Tuning a minibinder against a DUF4440 protein

The surface this binder covers is made of a short helix and several neighbouring strands and loops, with hydrophobic side chains lying among acidic and polar ones. It belongs to a DUF4440 domain-containing protein from Acidobacteriaceae.

The target sequence is: MKLNPKFALAASLTVLALSTTVHAEDLSRDILVRENMVWETFVGSQPNITAFKQLLAPDYLCIEATGVLMNEAENVDQLKILTFSSFQIHDPHVIRISAKSALIVARVHFEGTAGGQKMDGETLTSTVWIKQGKTWLAQLHQETFKK

The starting binder, 63 residues long, is: EEISPEEFKEIFKDVKEALKGFDPDNYEEDIEKLRERLNKKFGRDFTRSRVALFVRVVLLQLQ

Co-folded model of the target and the binder:
């Protein structure tokens, strides 16, 4: 039985749709893994500053929840007195911006201490990830207090 | 270099009081003024980012 041209066309469209869906899930998983890796560097008795820096793009910026713009060195300075005991990334939403850039938006619950004071809370976050070579690096992180 | 728990409590008390006078239109300037005041009072060299963290802690506690 010879293949019908209409059947061959339908098969091609099905493969394309599946490839697009798998590619989107791969991106979302990859970006969420990177976002988790950043938060994991903050958890424990001491933050892993070396690992944190390795996740960042060269001109990384952070807009912290009170509205202060920080560079990498300023963000690292906060980590000298800040430790987290836990974090939970809720409702992550990943958007591809380009072949080499993506955005993740999420709600993050965190528990920790800074200067001996409990600083449990929740923020709405966004992170712009850029791809350099094979590696996703954080270019911009922004937090807003929930509410 | 290490800050005692007692000193941190006084820092956070001062930060909480200072926040009452913050002008939302001049937030970064008010952060800088607070940094200078804290450094003078406590004999420290706190950075702007460190003071922003102190403010963040106090704001979370007020929720």
């Amino acid at each position: 039985m010879k293949l019908n041209p209409k059947f061959a066309l339908a098969a091609s469209l099905t493969v394309l749709a599946l490839s697009t869906t798998v590619h989107a899930e791969d991106l979302s998983r990859d970006i969420l893994v990177r976002e988790n890796m950043v938060w994991e560097t903050f958890v424990g008795s001491q933050p892993n500053i070396t690992a944190f820096k390795q996740l960042l793009a060269p001109d990384y910026l952070c807009i912290e929840a009170t509205g202060v713009l920080m560079n990498e060195a300023e963000n690292v300075d906060q980590l000298k007195i800040l430790t987290f005991s836990s974090f939970q990334i809720h409702d992550p939403h990943v958007i591809r911006i380009s072949a080499k850039s993506a955005l993740i938006v999420a709600r993050v619950h965190f528990e920790g201490t800074a200067g001996g004071q409990k600083m449990d809370g929740e923020t709405l976050t966004s992170t712009v990830w850029i791809k350099q070579g094979k590696t996703w690096l954080a270019q911009l992180h922004q937090e807003t207090f929930k509410k | 270099e290490e800050i005692s728990p007692e000193e941190f409590k006084e820092i956070f008390k001062d930060v909480k009081e200072a926040l009452k006078g913050f002008d939302p239109d001049n937030y970064e300037e008010d952060i800088e003024k607070l940094r200078e005041r804290l450094n003078k009072k406590f004999g420290r060299d706190f950075t702007r980012s460190r003071v922003a963290l102190f403010v963040r802690v106090v704001l979370l506690q007020l929720q």

The binder's third helix supplies most of the contacts, with the first two helping at the edges. Each variant is compared with the baseline, meaning the best design so far, and mutations always refer to the binder. Every structure and every effect on binding here comes from computation, not experiment.

How do F8L and R50I change binding? They are predicted to erode it. Binder R50 forms a salt bridge with target D77 and a hydrogen bond to its backbone, and isoleucine can only rest against D77 and I81. The smaller L8 also loses touch with target I81. Either loss could matter, and the baseline stays.

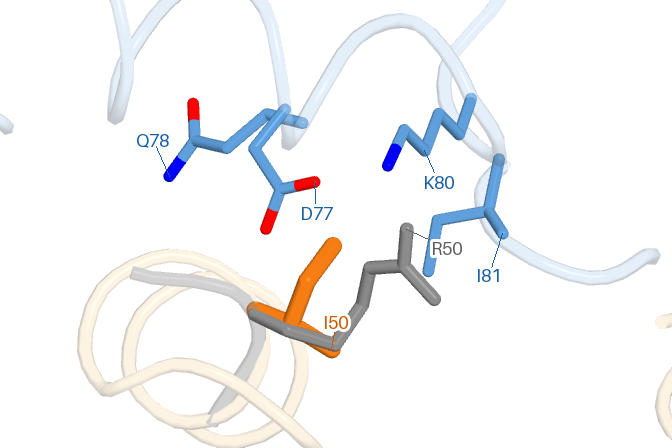
R50I beside target D77 and I81, with the old side chain gray, the new one orange and target residues blue. These views use one predicted model apiece and draw its polar contacts as dashes; the text follows the consensus of the predictions, so the two can differ.

What's the verdict on Q61S with Q63F? Unfavourable, with weaker predicted binding. Binder Q61 hydrogen-bonds to target Q117, which the shorter serine apparently cannot reach. Position 63 makes no lasting contact as either residue, so the lost bond is the likelier cause.

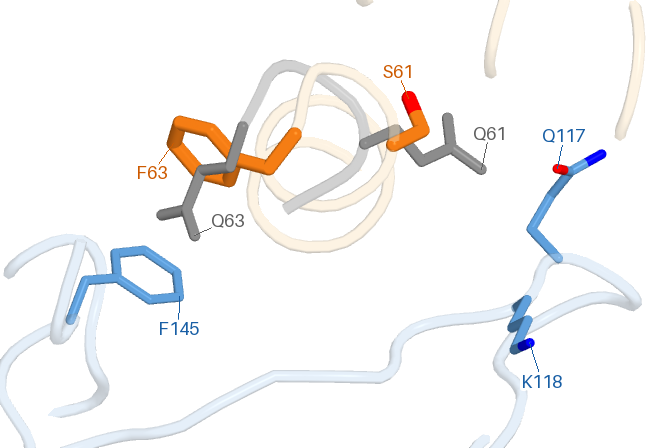
Q61S and Q63F with target Q117, K118 and F145.

Would a variant with E28A and R56K bind better or worse? Better, in the model, and both mutations enter the baseline. Binder K56 keeps arginine's salt bridge to target E143 and adds one to E64, while E28A removes an acid that only grazed the target. Binder Y27 loses its hydrogen bond to target T66. Lysine seems well placed between the acids, though either mutation could supply the gain.

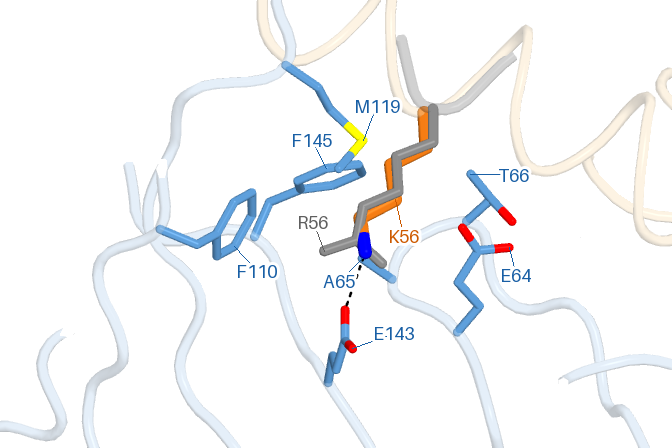
R56K among target E64, T66, E143 and F145.

Is the variant with R48L and L53Y worse than the baseline? Yes, it is predicted to be far worse. Leucine at 48 gives up a salt bridge to target E74 and a hydrogen bond to the L69 backbone. Binder L53 nestles among target Q78, I81, L82 and A114, and the bulkier tyrosine loses L82. This pair alone cannot say which change costs more.

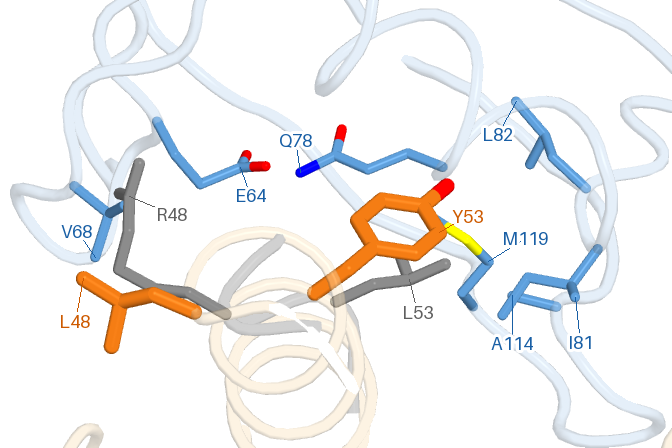
L53Y and R48L with target V68, Q78, I81, L82 and A114.

What do F12S and L53M do to binding? They erode it severely in the prediction. Serine abandons the contacts that binder F12 makes with target G115 and Q117, and methionine, though hydrophobic, misses target L82. The binder's K56 to E64 salt bridge and Q61 to Q117 hydrogen bond also go, and new contacts elsewhere do not compensate.

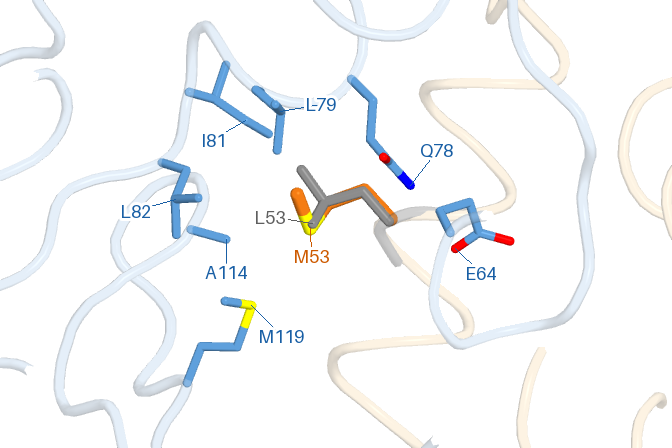
L53M near target Q78, I81, L82 and A114.

What's the verdict on L53N with Q63M? Strongly unfavourable by computation. The model cannot place this binder reliably, so there are no new contacts to read. Since binder Q63 only skims the target, the plausible culprit is a polar asparagine in the largely hydrophobic pocket that held L53.

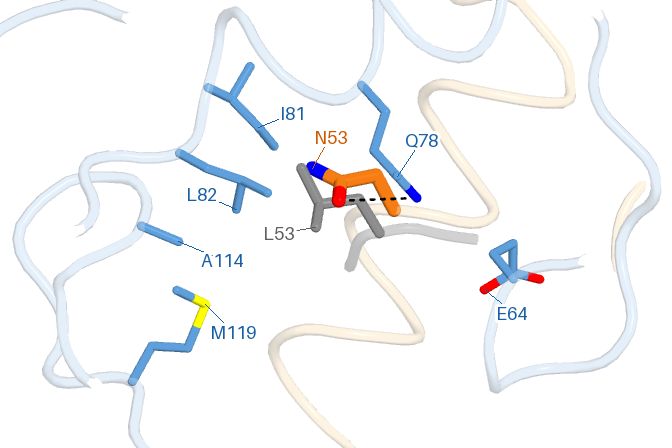
L53N with target Q78, I81, L82 and A114.

Does the variant with Y27M and R48K bind better or worse? Better; predicted binding improves, and both mutations are carried forward. Binder M27 lies against target T66, as tyrosine did. K48 keeps contact with target V68 but drops arginine's bonds to E74 and L69, and binder K56 loses its bridge to E64. The contacts do not explain this gain.

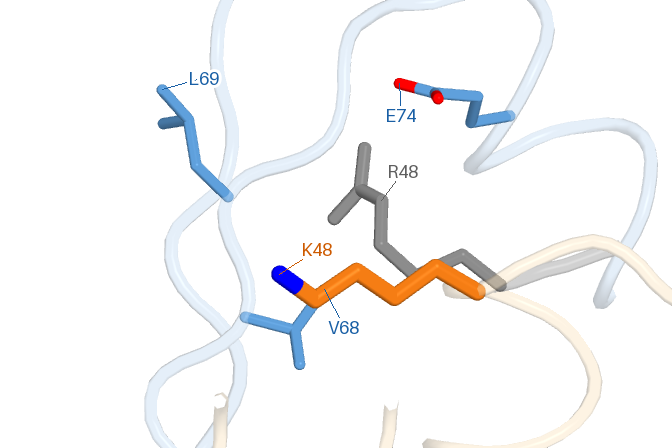
R48K beside target V68, L69 and E74.

Is the variant with R50H and Q63E worse? Yes, its modelled binding is weaker. Histidine still hydrogen-bonds to target D77 but, being mostly uncharged, forms no salt bridge, and E63 stays clear of the target. Binder F8, M27 and L60 also lose contact with target I81, T66 and M119 respectively, so the cost may be spread across the interface.

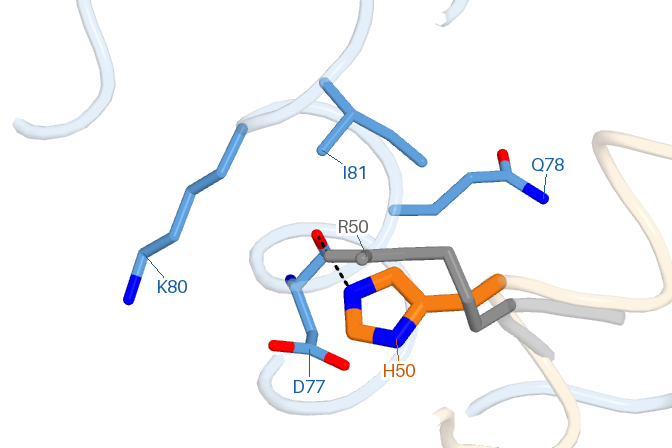
R50H near target D77 and I81.

How does F8K change binding? It leaves predicted binding about as is, and the baseline keeps F8. The phenylalanine leans on target I81 and G115, whereas lysine merely brushes G115 and G116. Those ring contacts look dispensable, which hints that R50I was the costlier partner of F8L.

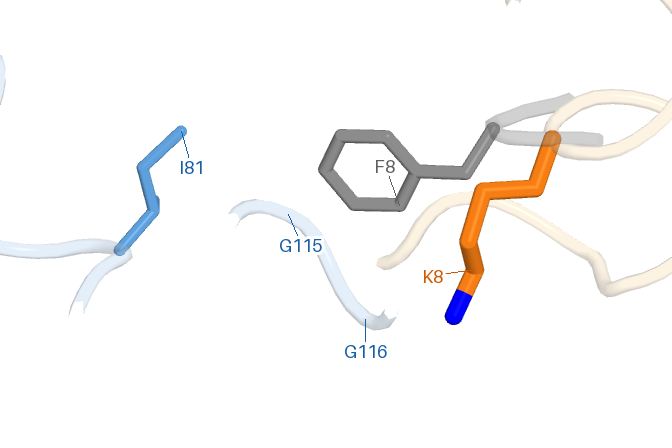
F8K with target I81, G115 and G116.

What's the verdict on L53Y alone? Unfavourable, with much weaker predicted binding. Tyrosine trades target I81 for M119, while binder L60 loses M119 and Q61 loses its bond to target Q117. The large ring probably disturbs how the rest of the helix sits, and it needs no second mutation to do this damage.

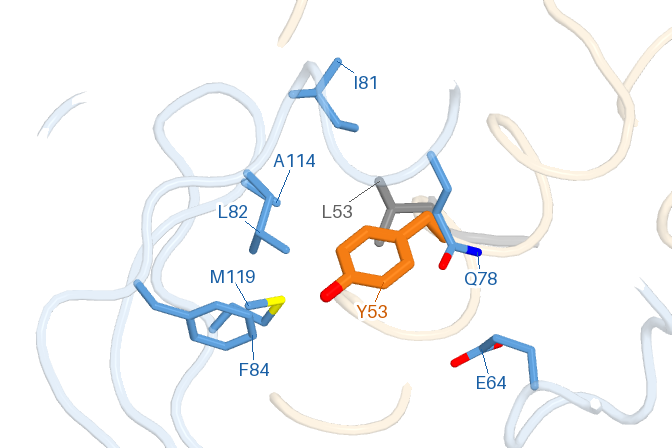
L53Y among target Q78, I81, L82, A114 and M119.

Would L53V bind better or worse? Far worse, according to the model. Valine still touches target Q78, I81 and L82 but falls short of A114, and binder F8 and L60 lose I81 and M119. With smaller and larger side chains both faring badly, the pocket appears to select for leucine's shape.

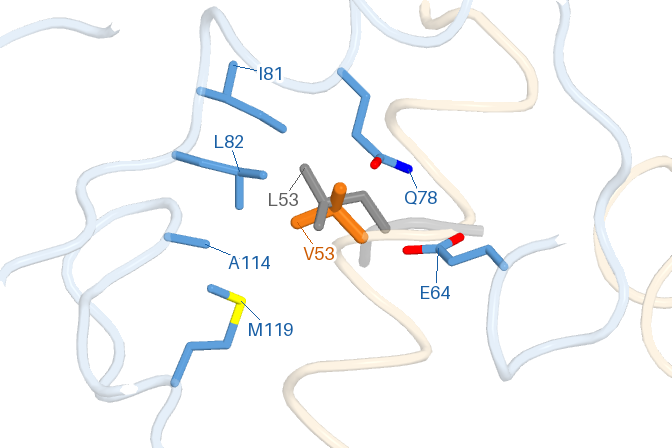
L53V among target Q78, I81, L82 and A114.

Is the variant with S49G and L59T worse? No, the predictions are comparable, and the baseline stands. Glycine loses the binder's side-chain contacts with target M70 and E74 but keeps the backbone hydrogen bond to Q78. T59 still meets target F145. Binder K48 and K56 gain salt bridges to target E74 and E64, perhaps offsetting the loss.

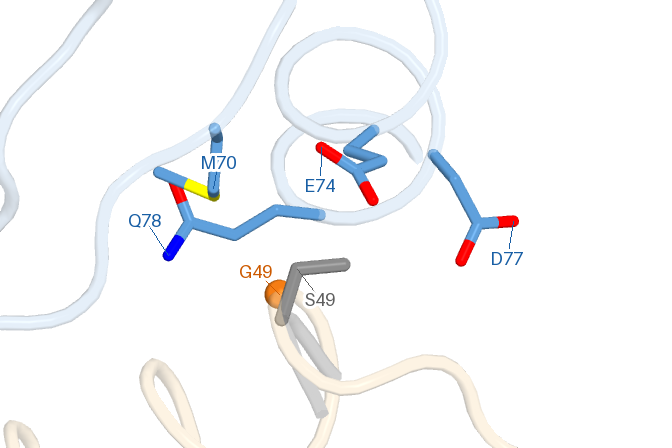
S49G near target M70, E74 and Q78.

What does Q61L do to binding? It is expected to erode it. In this baseline, binder Q61 hydrogen-bonds to target Q117 and to the backbone of K118. Leucine touches Q117 but has no amide to make those bonds, and binder M27 and L60 lose contacts too. This spot seems to want a polar group with glutamine's reach.

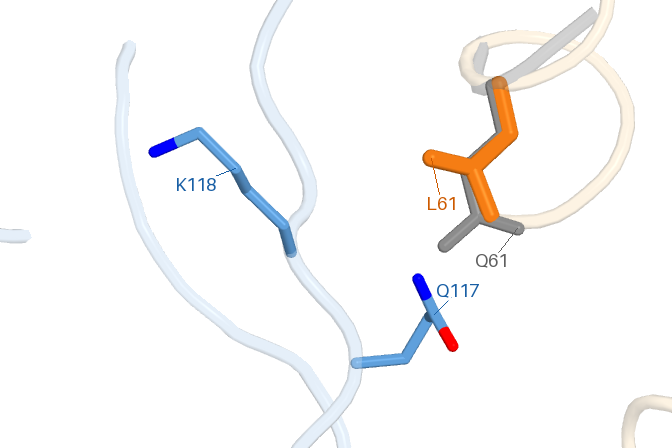
Q61L beside target Q117 and K118.

What's the verdict on L59E with Q61M? Unfavourable, with a large predicted drop. Methionine, like leucine, rests against target Q117 without the hydrogen bonds. E59 still touches target F145, but sets a charge against an aromatic ring on an already acidic patch. That could explain the deeper fall, although neither mutation is tried alone.

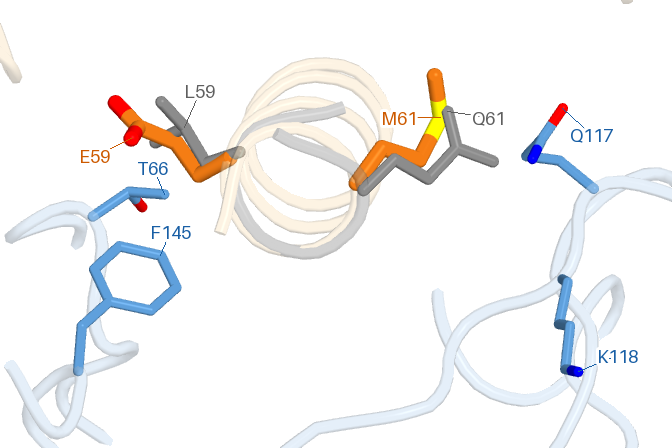
Q61M and L59E with target Q117, K118 and F145.

Does the variant with F8W and K48Q bind better or worse? Neither; it is computed to be about the same and is not kept. Tryptophan covers target I81 and G115 just as phenylalanine does, while Q48 makes only glancing contact with V68. Binder Q63 picks up a hydrogen bond to the backbone of target K146. Both mutated positions appear fairly tolerant.

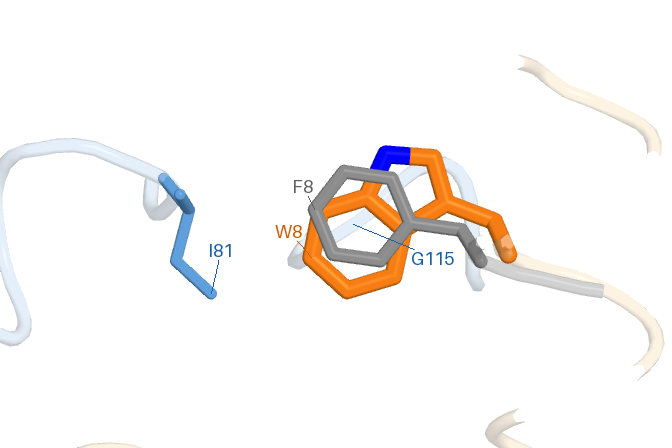
F8W against target I81 and G115.

Is the variant with R50K and L53Y worse? Yes, far worse in the prediction. Lysine keeps the salt bridge to target D77 but loses the backbone hydrogen bond and the I81 contact. Tyrosine retains all of leucine's partners and adds target E64 and M119, yet binder Q61 again loses its bond to Q117. Touching more residues is evidently not the same as fitting.

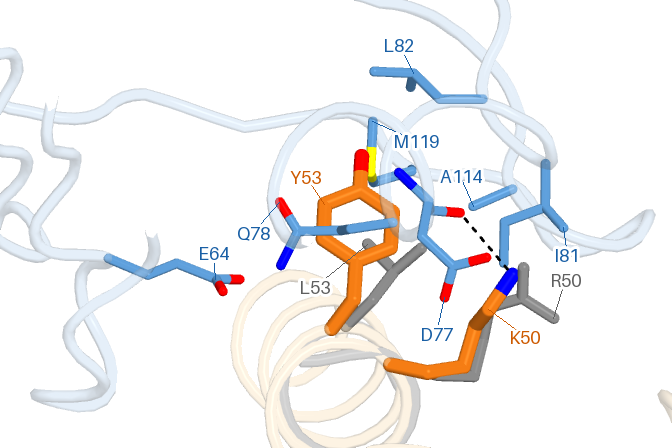
L53Y and R50K with target E64, D77, I81, L82 and M119.

How does A28P change binding? It boosts predicted binding and joins the baseline. Binder A28 scarcely reaches target T66 and G67, whereas proline settles against G67 and V68. Its ring offers a compact nonpolar surface, and its rigid backbone may also steady this part of the second helix.

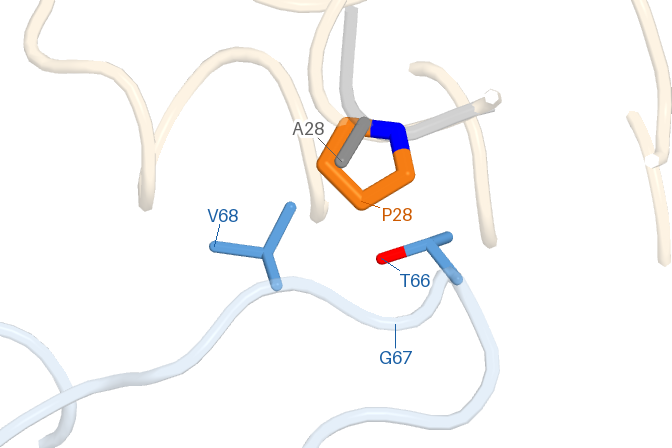
A28P beside target T66, G67 and V68.

What's the verdict on R50Y with L59F? Neutral. Predicted binding is essentially unchanged, so the baseline stays. Tyrosine gives up arginine's bonds to target D77 but lies along D77, Q78 and I81, and F59 keeps the contact with target F145. Binder T47 and S49 lose hydrogen bonds to target D77 and E74. Aromatic packing at either mutated position may make up the difference.

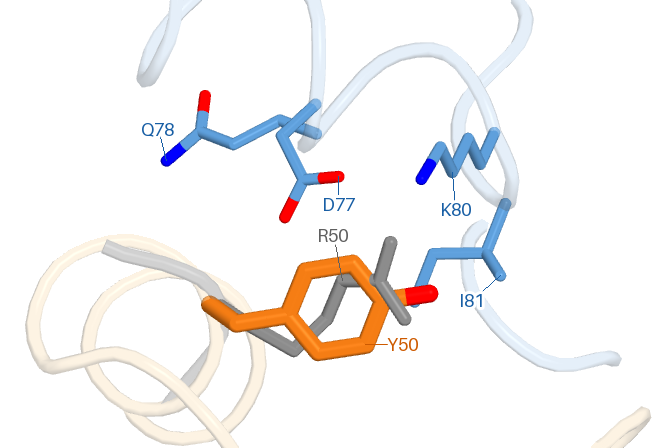
R50Y along target D77, Q78 and I81.

The best design overall carries Y27M, E28P (by way of alanine), R48K and R56K. It is predicted to bind far better than the starting binder, with a confidently modelled interface.

Its sequence is: EEISPEEFKEIFKDVKEALKGFDPDNMPEDIEKLRERLNKKFGRDFTKSRVALFVKVVLLQLQ

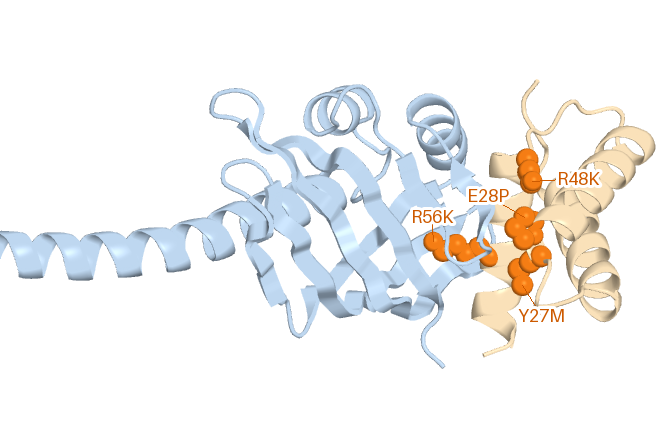
The final complex, with the target pale blue, the binder pale orange and side chains that differ from the start as orange spheres.

So what does this target want? Above all, the predictions favour leucine at binder position 53, in the pocket of target Q78, I81, L82 and A114. Every variant carrying tyrosine, methionine, valine or asparagine there does far worse. They also favour glutamine at 61 for hydrogen bonds to target Q117 and K118, over shorter or hydrophobic side chains. Arginine at 50 suits target D77, though tyrosine holds level when paired with F59.

Proline at 28, against target G67 and V68, is the one gain traceable to a single mutation. Lysine at 56 near target E64 and E143, methionine at 27 and lysine at 48 are favoured too, but each arrives with a partner, so its share is unknown. Binder V57 and L60 provide hydrophobic contact around target M119 and F145 and are never varied, and F12 is replaced only alongside L53M.

Positions 8, 48 and 49 appear to leave room for change, as does 59 with uncharged residues. What the predictions discourage is reshaping L53, removing the amide at 61 and, less certainly, putting an acid at 59.